A minibinder for a putative pre-16S rRNA nuclease

On the putative pre-16S rRNA nuclease of a Chloroflexota bacterium, a 63-residue minibinder covers a largely helical surface, along with neighbouring strand and loop residues. The structures and binding effects described here are computed, and are best read as plausible estimates, since none has been measured.

The target sequence, which may be one domain of the protein, is: MRWIGVDYGESYIGVAVSNDNNTMAIPKEIILFNNHIMFFTSMLELDAFQGFVVGLPMHLSGHEGVLAEKARKFGTHLNEQFKLKIIYEDERLTSKQSESIPRKKKARYDDIAASIILQQYLDRK

The starting binder is: MSELKKVIEEFKEKMKEIAGSDEELLRLAREFVEMVEKGKMSVDSAKTFGEFMFEAAEERVSQ

The two are predicted to dock like this:
Amino acid sequence: MRWIGVDYGESYIGVAVSNDNNTMAIPKEIILFNNHIMFFTSMLELDAFQGFVVGLPMHLSGHEGVLAEKARKFGTHLNEQFKLKIIYEDERLTSKQSESIPRKKKARYDDIAASIILQQYLDRK
Amino acid sequence: MSELKKVIEEFKEKMKEIAGSDEELLRLAREFVEMVEKGKMSVDSAKTFGEFMFEAAEERVSQ
């Protein structure tokens, strides 16, 4: 059964899915946060998935991650709503928190970001 | 030069070309490269994932 990769954001969510063999992550969709229940409900009606892989944004400096807390809360919400496994993937590569300034206004690449999160999990498993 | 190093270098050049000064896309490209360099990823897997990522990025940039 496949996995769903999630790049959590307050306004947008990036979505990726694994292939049938769980060896490759594929960018799938960028959705508005307010649409995620409907989007995931529809996706789960069409195909079988075993769970969500949710990215945990960590500071490169090691600062306490308010965004990581929000991502964990979102993961808990997904578990309660859909009764599927939630895996948290530590984003050790390049942190979104190294935003020296708010240049992240565009959610243009959030599905790609989700695929990187998911691929990192698939590779270590 | 190893096959994996070749895949990484080709990917970096292609992404740099379409990204220009797009710092978000350049950041994602660096994340991919770091994942592969840490990786237990086969050459074929790294190549395939890099192609999916580049094609998605190329479509977004072309909009």
């Amino acid at each position: 059964m496949r996995w769903i990769g999630v790049d959590y954001g307050e306004s947008y969510i990036g979505v990726a899915v694994s292939n049938d063999n769980n060896t490759m992550a594929i960018p799938k969709e960028i959705i508005l946060f307010n649409n995620h229940i409907m989007f995931f409900t529809s996706m789960l009606e069409l195909d079988a998935f075993q769970g969500f892989v949710v990215g945990l944004p960590m500071h490169l400096s090691g600062h306490e991650g308010v965004l990581a807390e929000k991502a964990r809360k979102f993961g808990t919400h997904l578990n309660e709503q859909f009764k599927l496994k939630i895996i948290y993937e530590d984003e050790r590569l390049t942190s979104k928190q190294s935003e020296s300034i708010p240049r992240k206004k565009k959610a243009r690449y959030d599905d790609i970001a989700a695929s990187i999160i998911l691929q990192q999990y698939l590779d270590r498993k | 030069m190893s096959e994996l190093k070749k895949v990484i270098e080709e990917f970096k050049e292609k992404m740099k070309e379409i990204a220009g000064s797009d710092e978000e896309l350049l950041r994602l490209a660096r994340e991919f490269v770091e994942m592969v360099e840490k990786g237990k990823m086969s050459v074929d897997s790294a190549k395939t994932f890099g192609e999916f990522m580049f094609e998605a990025a190329e479509e977004r940039v072309s909009q």

The binder's second helix runs across target residues Y109, I112, A113 and I116 toward Q119 and Q120, with the target's L93 and T94 alongside. Its third helix shares part of that surface and extends to target residues M24, I26 and P27. Each candidate is made from and compared with the parent sequence, meaning the best design so far.

The first candidate carries L28M. Binder L28, in the second helix, nestles among target residues Y109, I112, A113 and I116. Predicted binding is greatly reduced, and the binder can no longer be placed reliably on the target. Methionine is also hydrophobic, but longer and unbranched, so this site probably depends on the shape of leucine as well as its nonpolar character.

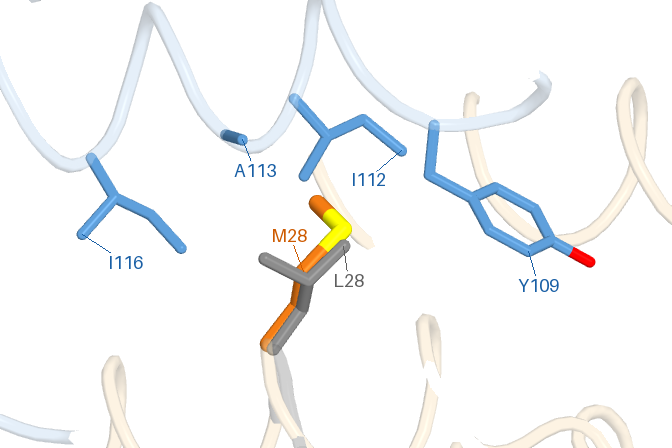
L28M overlaid on the parent's pose, with the old side chain in gray, the new one in orange and target residues Y109, I112, A113 and I116 in blue. Each close-up shows one of several predicted models, with close polar atoms joined by dashes; some don't hold up in repeat predictions, and the text doesn't count them.

F49Y adds a hydroxyl to a third-helix ring that lies against target residues M24, S115, I116 and Q119. The modelled interaction gets weaker, and the binder's position becomes uncertain. The hydroxyl may lack either room or a hydrogen-bonding partner to replace the water it sheds.

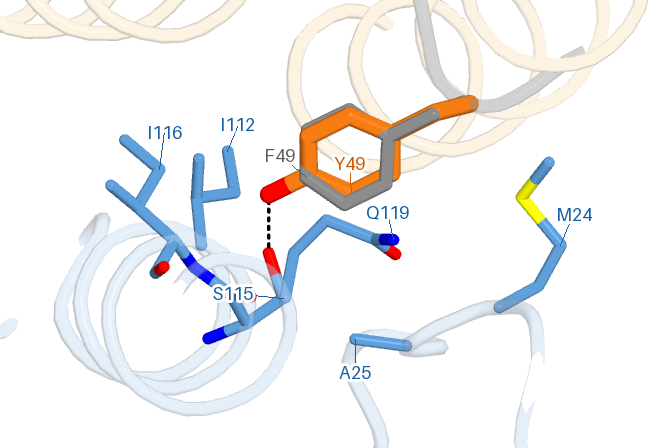
F49Y with target residues M24, S115, I116 and Q119.

The next candidate combines D22R, E24Y and F49I. Binder D22, in a loop, forms a hydrogen bond with target Y109, and binder E24 touches the same tyrosine from the second helix; the third mutation removes the ring beside target M24 and Q119. The candidate ranks far lower, with no dependable bound arrangement. Loss of the aspartate or of the ring could be responsible, but the effects cannot be separated.

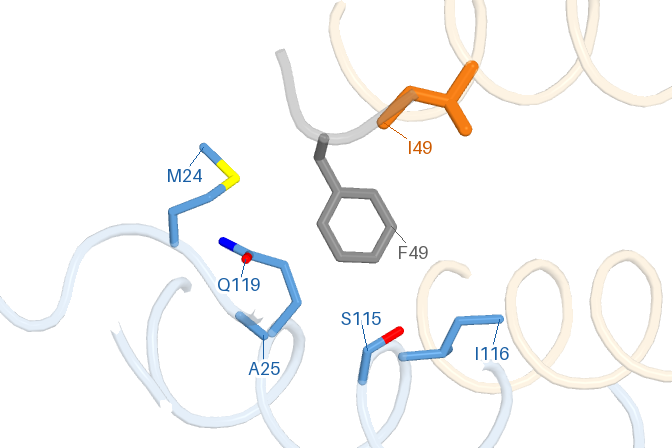
F49I superimposed on the parent's pose, near target M24, I116 and Q119.

E24W, F32R and M35N all alter the second helix. Here E24 meets target Y109, F32 grazes target I116, and M35 rests against target Q119 and Q120. The modelled interface deteriorates sharply, leaving the new contacts undefined. Replacing two hydrophobic side chains with a charge and a short amide plausibly disrupts the helix's binding face, although the bulky tryptophan may also contribute.

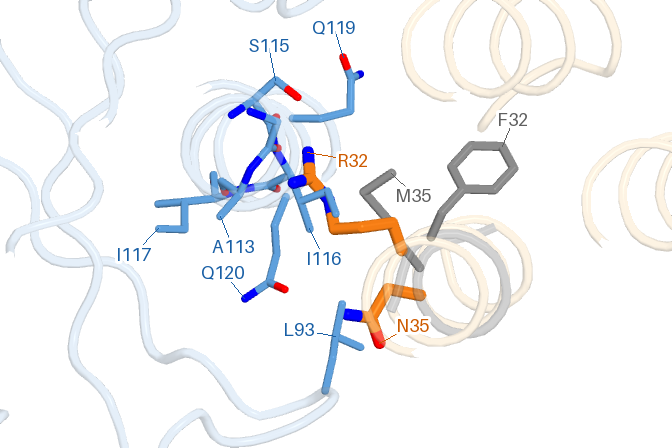
F32R and M35N overlaid on the parent's pose, with target I116, Q119 and Q120.

L25I and L28I exchange two second-helix leucines for their isomer. Both touch target Y109, and L28 also reaches target I112, A113 and I116. The pair is predicted to be strongly deleterious, and no clear binding mode emerges. Isoleucine branches closer to the backbone, which may spoil the fit and suit the helix less well.

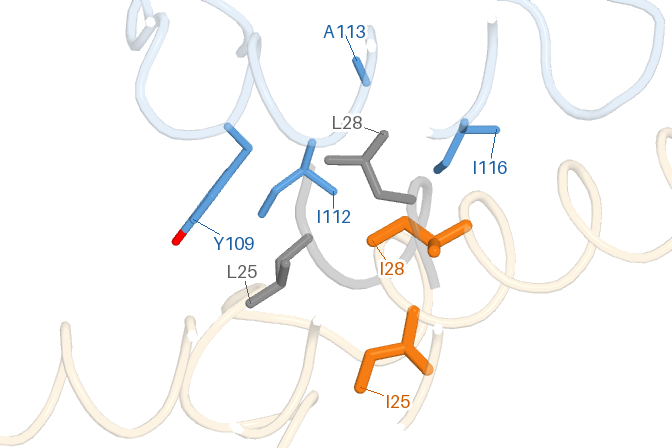
L25I and L28I on the parent's pose, beside target Y109, I112, A113 and I116.

Another candidate shortens the leucine facing target Y109 and I112 through L28V and adds F52L, replacing a third-helix ring that covers target M24 and I26. The modelled interaction gets much weaker, and the complex is poorly defined. Both side chains lose volume and might leave gaps. The result agrees with a preference for leucine at binder position 28, without isolating it.

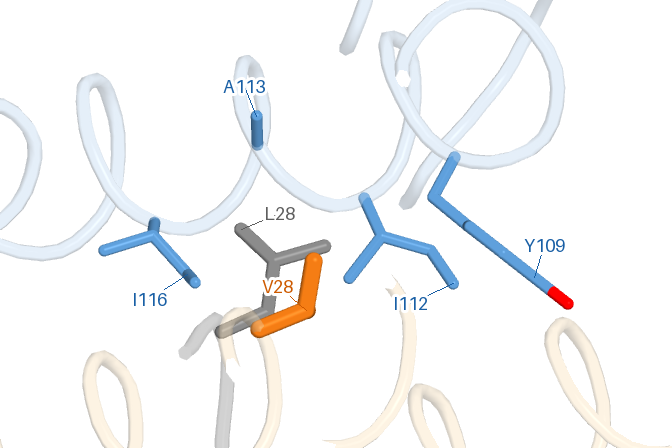
L28V among target residues Y109, I112, A113 and I116.

M41F puts an aromatic ring in a binder loop, where methionine leans on target Q119. Predicted binding is sharply reduced. No trustworthy placement remains to show why, but a flexible chain may settle beside the glutamine more easily than a rigid ring.

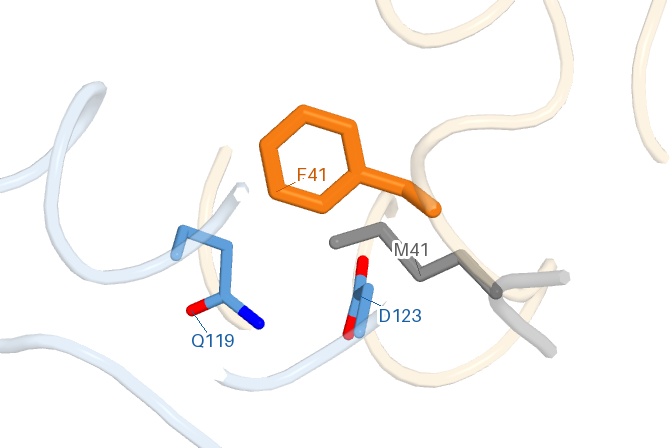
M41F with target residues Q119 and D123.

E31Q and K38R, made in the still unchanged starting design, lie in the second helix. E31 contacts target T94 and I116, while K38 lies against target L93. Predicted binding is improved, and both mutations enter the parent sequence. Q31 keeps the old contacts, gains a hydrogen bond to target T94 and reaches target S95, whereas R38 only brushes target L93 and Q120. A neutral amide that can donate a hydrogen bond may suit this partly nonpolar site better than a carboxylate, though either mutation could account for the gain.

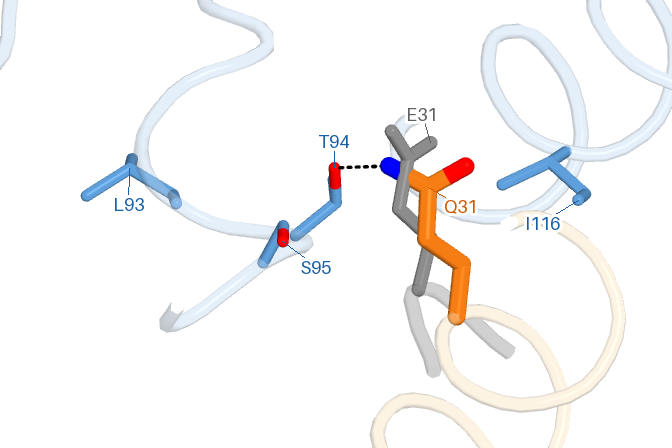
E31Q beside target residues L93, T94, S95 and I116.

D22T replaces the loop aspartate that hydrogen-bonds to target Y109, and the accompanying R30K changes a second-helix residue with no persistent target contact. This candidate ranks far lower. T22 still touches the tyrosine but loses the hydrogen bond, and K30 stays out of the interface. The missing bond is the likelier cause, although an indirect effect of R30K remains possible.

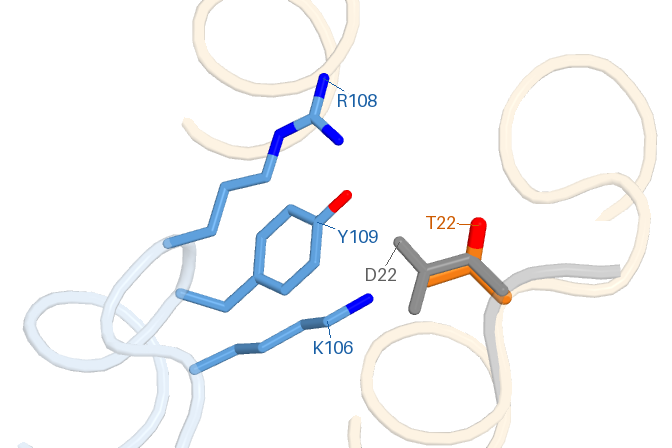
D22T with target residues K106, R108 and Y109.

V61A trims a residue near the end of the third helix, whose backbone forms a hydrogen bond with target R108. The mutation is predicted to be highly deleterious, and the binder's placement becomes unreliable. Alanine has the same backbone groups, so that bond alone does not explain the result. Valine may help hold the helix end in position.

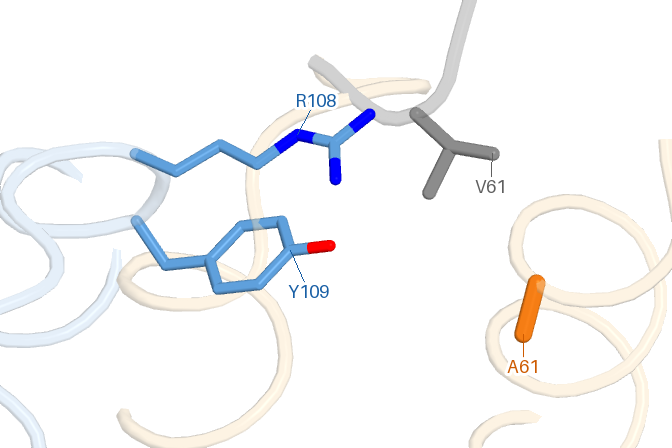
V61A superimposed on the parent's pose, next to target R108 and Y109.

F52H places a smaller, more polar ring where phenylalanine covers target M24 and I26. The modelled interaction gets stronger, and H52 is carried forward. The histidine makes only light contact with target M24, A25, I26 and P27, and binder M53 loses its contact with target I116. These contacts do not explain the gain; perhaps a polar ring is more comfortable beside this strand.

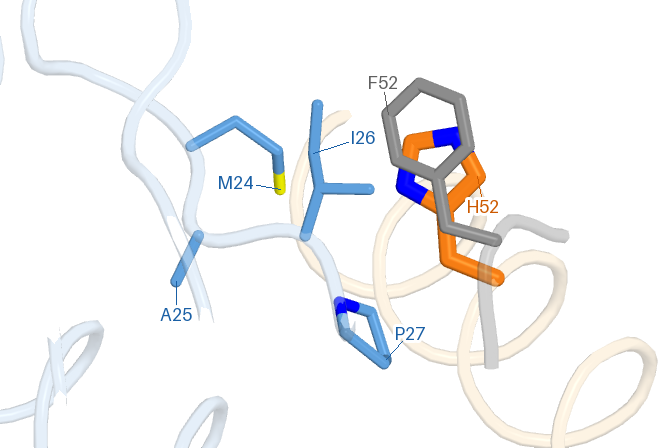
F52H alongside target residues M24, A25, I26 and P27.

L25M and F49M introduce two methionines. In the current parent, L25 touches target Y109, and F49 spans target M24, A25, S115, I116 and Q119. Predicted binding is reduced. Binder M25 retains the tyrosine contact and M53 regains target I116, but M49 reaches only target M24 and Q119. Phenylalanine may fill this space best, as the tyrosine result also suggests, though L25M could share responsibility.

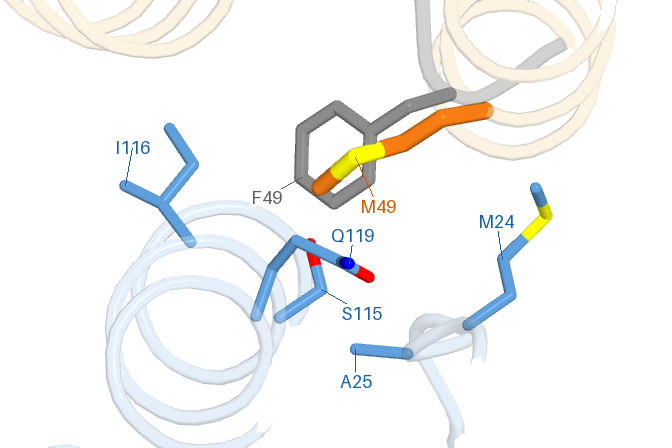
F49M with target residues M24, A25, S115, I116 and Q119.

A57Y enlarges a third-helix alanine that skims target Y109 and I112. It comes with V61A, at a valine now in light contact with target Y109. The modelled interface deteriorates severely, and no reliable complex is obtained. Because V61A alone has a similar effect in an earlier parent, little can be concluded about the new tyrosine.

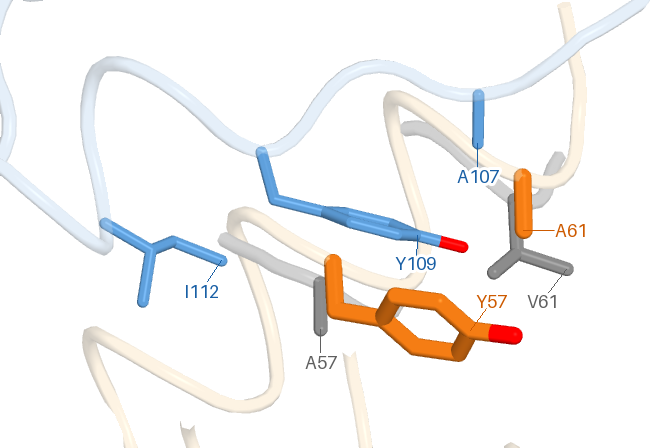
A57Y and V61A near target residues A107, Y109 and I112.

L28I, A56L and A57F converge on target I112. L28 sits against it and its helical neighbours, A56 lies between it and target P27, and A57 touches it lightly. The candidate ranks much lower, with no well-defined position on the target. Larger side chains in place of the alanines could hold the helix away, but L28I again removes a leucine that appears hard to replace.

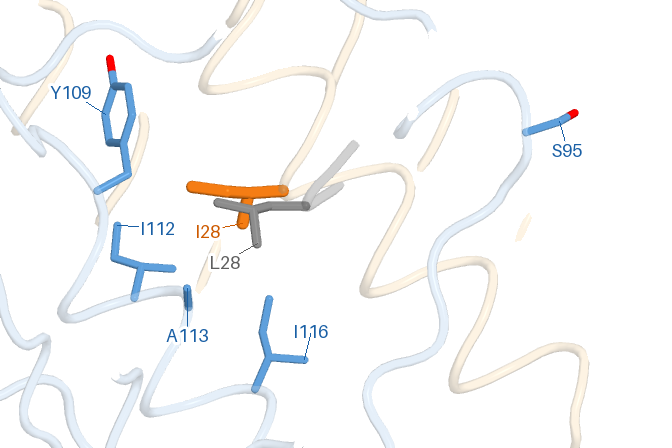
L28I with target residues Y109, I112, A113 and I116.

M35L changes a second-helix methionine now resting on target Q119, while E55N removes a third-helix charge with no lasting target contact. The modelled interface improves, and this candidate becomes the parent sequence. L35 contacts target I116, Q119 and Q120. Binder M53 recovers target I116, while F49 gives up target S115 and I116, so those particular F49 contacts seem dispensable. Leucine's compact shape and liking for helices offer a plausible explanation, although E55N is not tested separately.

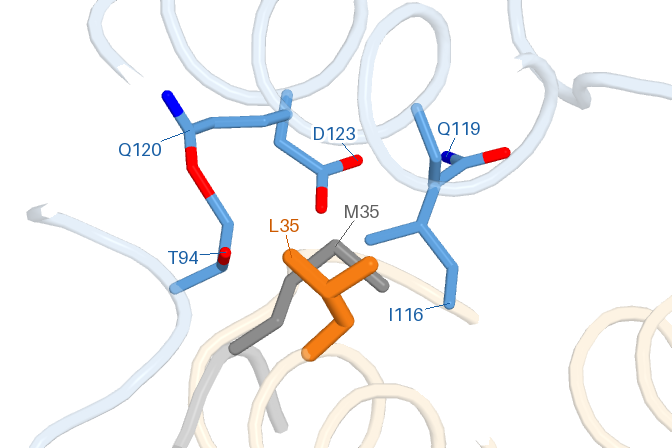
M35L beside target residues I116, Q119 and Q120.

K5E, M53F and E59K combine two charge reversals with a new ring. Third-helix M53 touches target I112 and I116; K5 in the first helix and E59 in the third have no regular partners on the target. The combination is predicted to be beneficial, and all three mutations are kept. F53 lies against target I112 alone, and binder R60 gains a salt bridge with target E29. The ring or the altered charges may shift the helix favorably, but their shares are unknown.

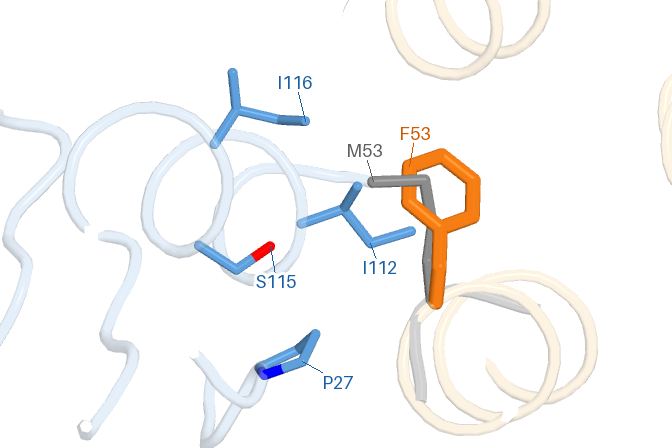
M53F with target residues P27, I112, S115 and I116.

F53M, A56P and R60H all fall in the third helix. F53 touches target I112, and A56 meets target P27 and I112. R60 forms salt bridges with target E29 and D111, lies along target I30, R108 and Y109, and hydrogen-bonds through its backbone to that R108. The modelled interaction gets far weaker, and the bound geometry is uncertain. Histidine is probably too short and too weakly charged to keep the salt bridges, while proline tends to break helices; the return to methionine may add to the loss.

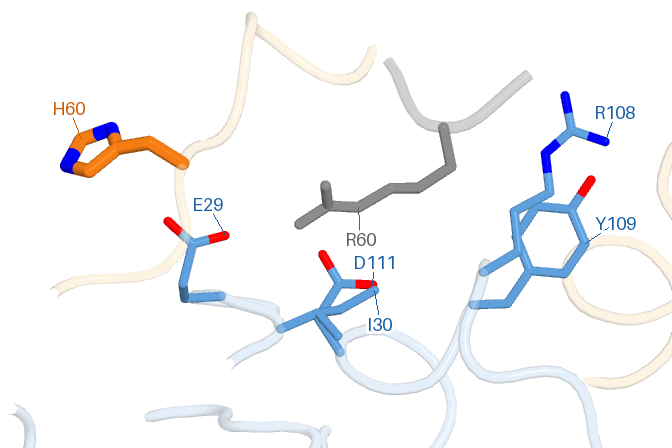
R60H overlaid on the parent's pose, with target E29, I30, R108, Y109 and D111.

The best design overall is therefore the parent carrying K5E, E31Q, M35L, K38R, F52H, M53F, E55N and E59K. It ranks far higher than the starting binder, and its interface is predicted with confidence.

Its sequence is: MSELEKVIEEFKEKMKEIAGSDEELLRLARQFVELVERGKMSVDSAKTFGEHFFNAAEKRVSQ

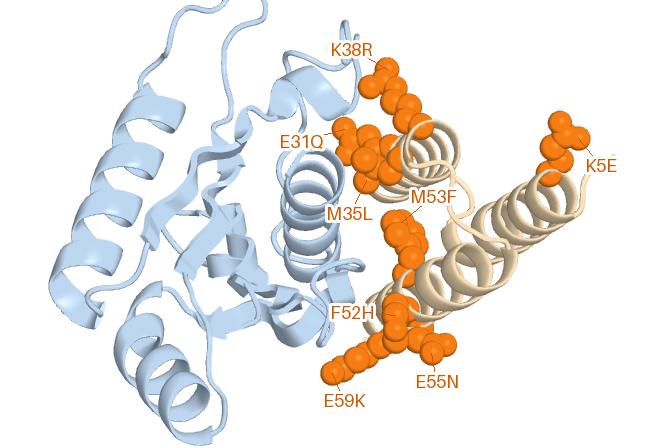
The whole final complex, with the target in pale blue, the binder in pale orange and the side chains that differ from the start as orange spheres.

Against this target, the predictions favor a closely fitted hydrophobic centre. Binder L28 sits against target Y109, I112 and A113, F49 against target M24 and Q119, and the flexible M41 beside that same glutamine. Single mutations support each of these choices, as well as valine at binder position 61 and histidine over phenylalanine at 52, beside target M24 and I26. Leucine at binder positions 25 and 35, phenylalanine at 53 and small residues at 56 and 57 complete the packing, though their support comes only from combined mutations.

Around that centre, the favored design supplies specific polar partners: D22 for target Y109, Q31 beside target T94, R38 for the backbone of target L93, and a long, positive R60 for target E29 and D111. These too are inferred from grouped changes. The predictions argue against reshaping binder L28, adding a hydroxyl to F49, placing a ring at 41 or trimming V61. More tentatively, they discourage charged or polar residues at binder positions 32 and 35, and bulk or proline where the third helix approaches target I112.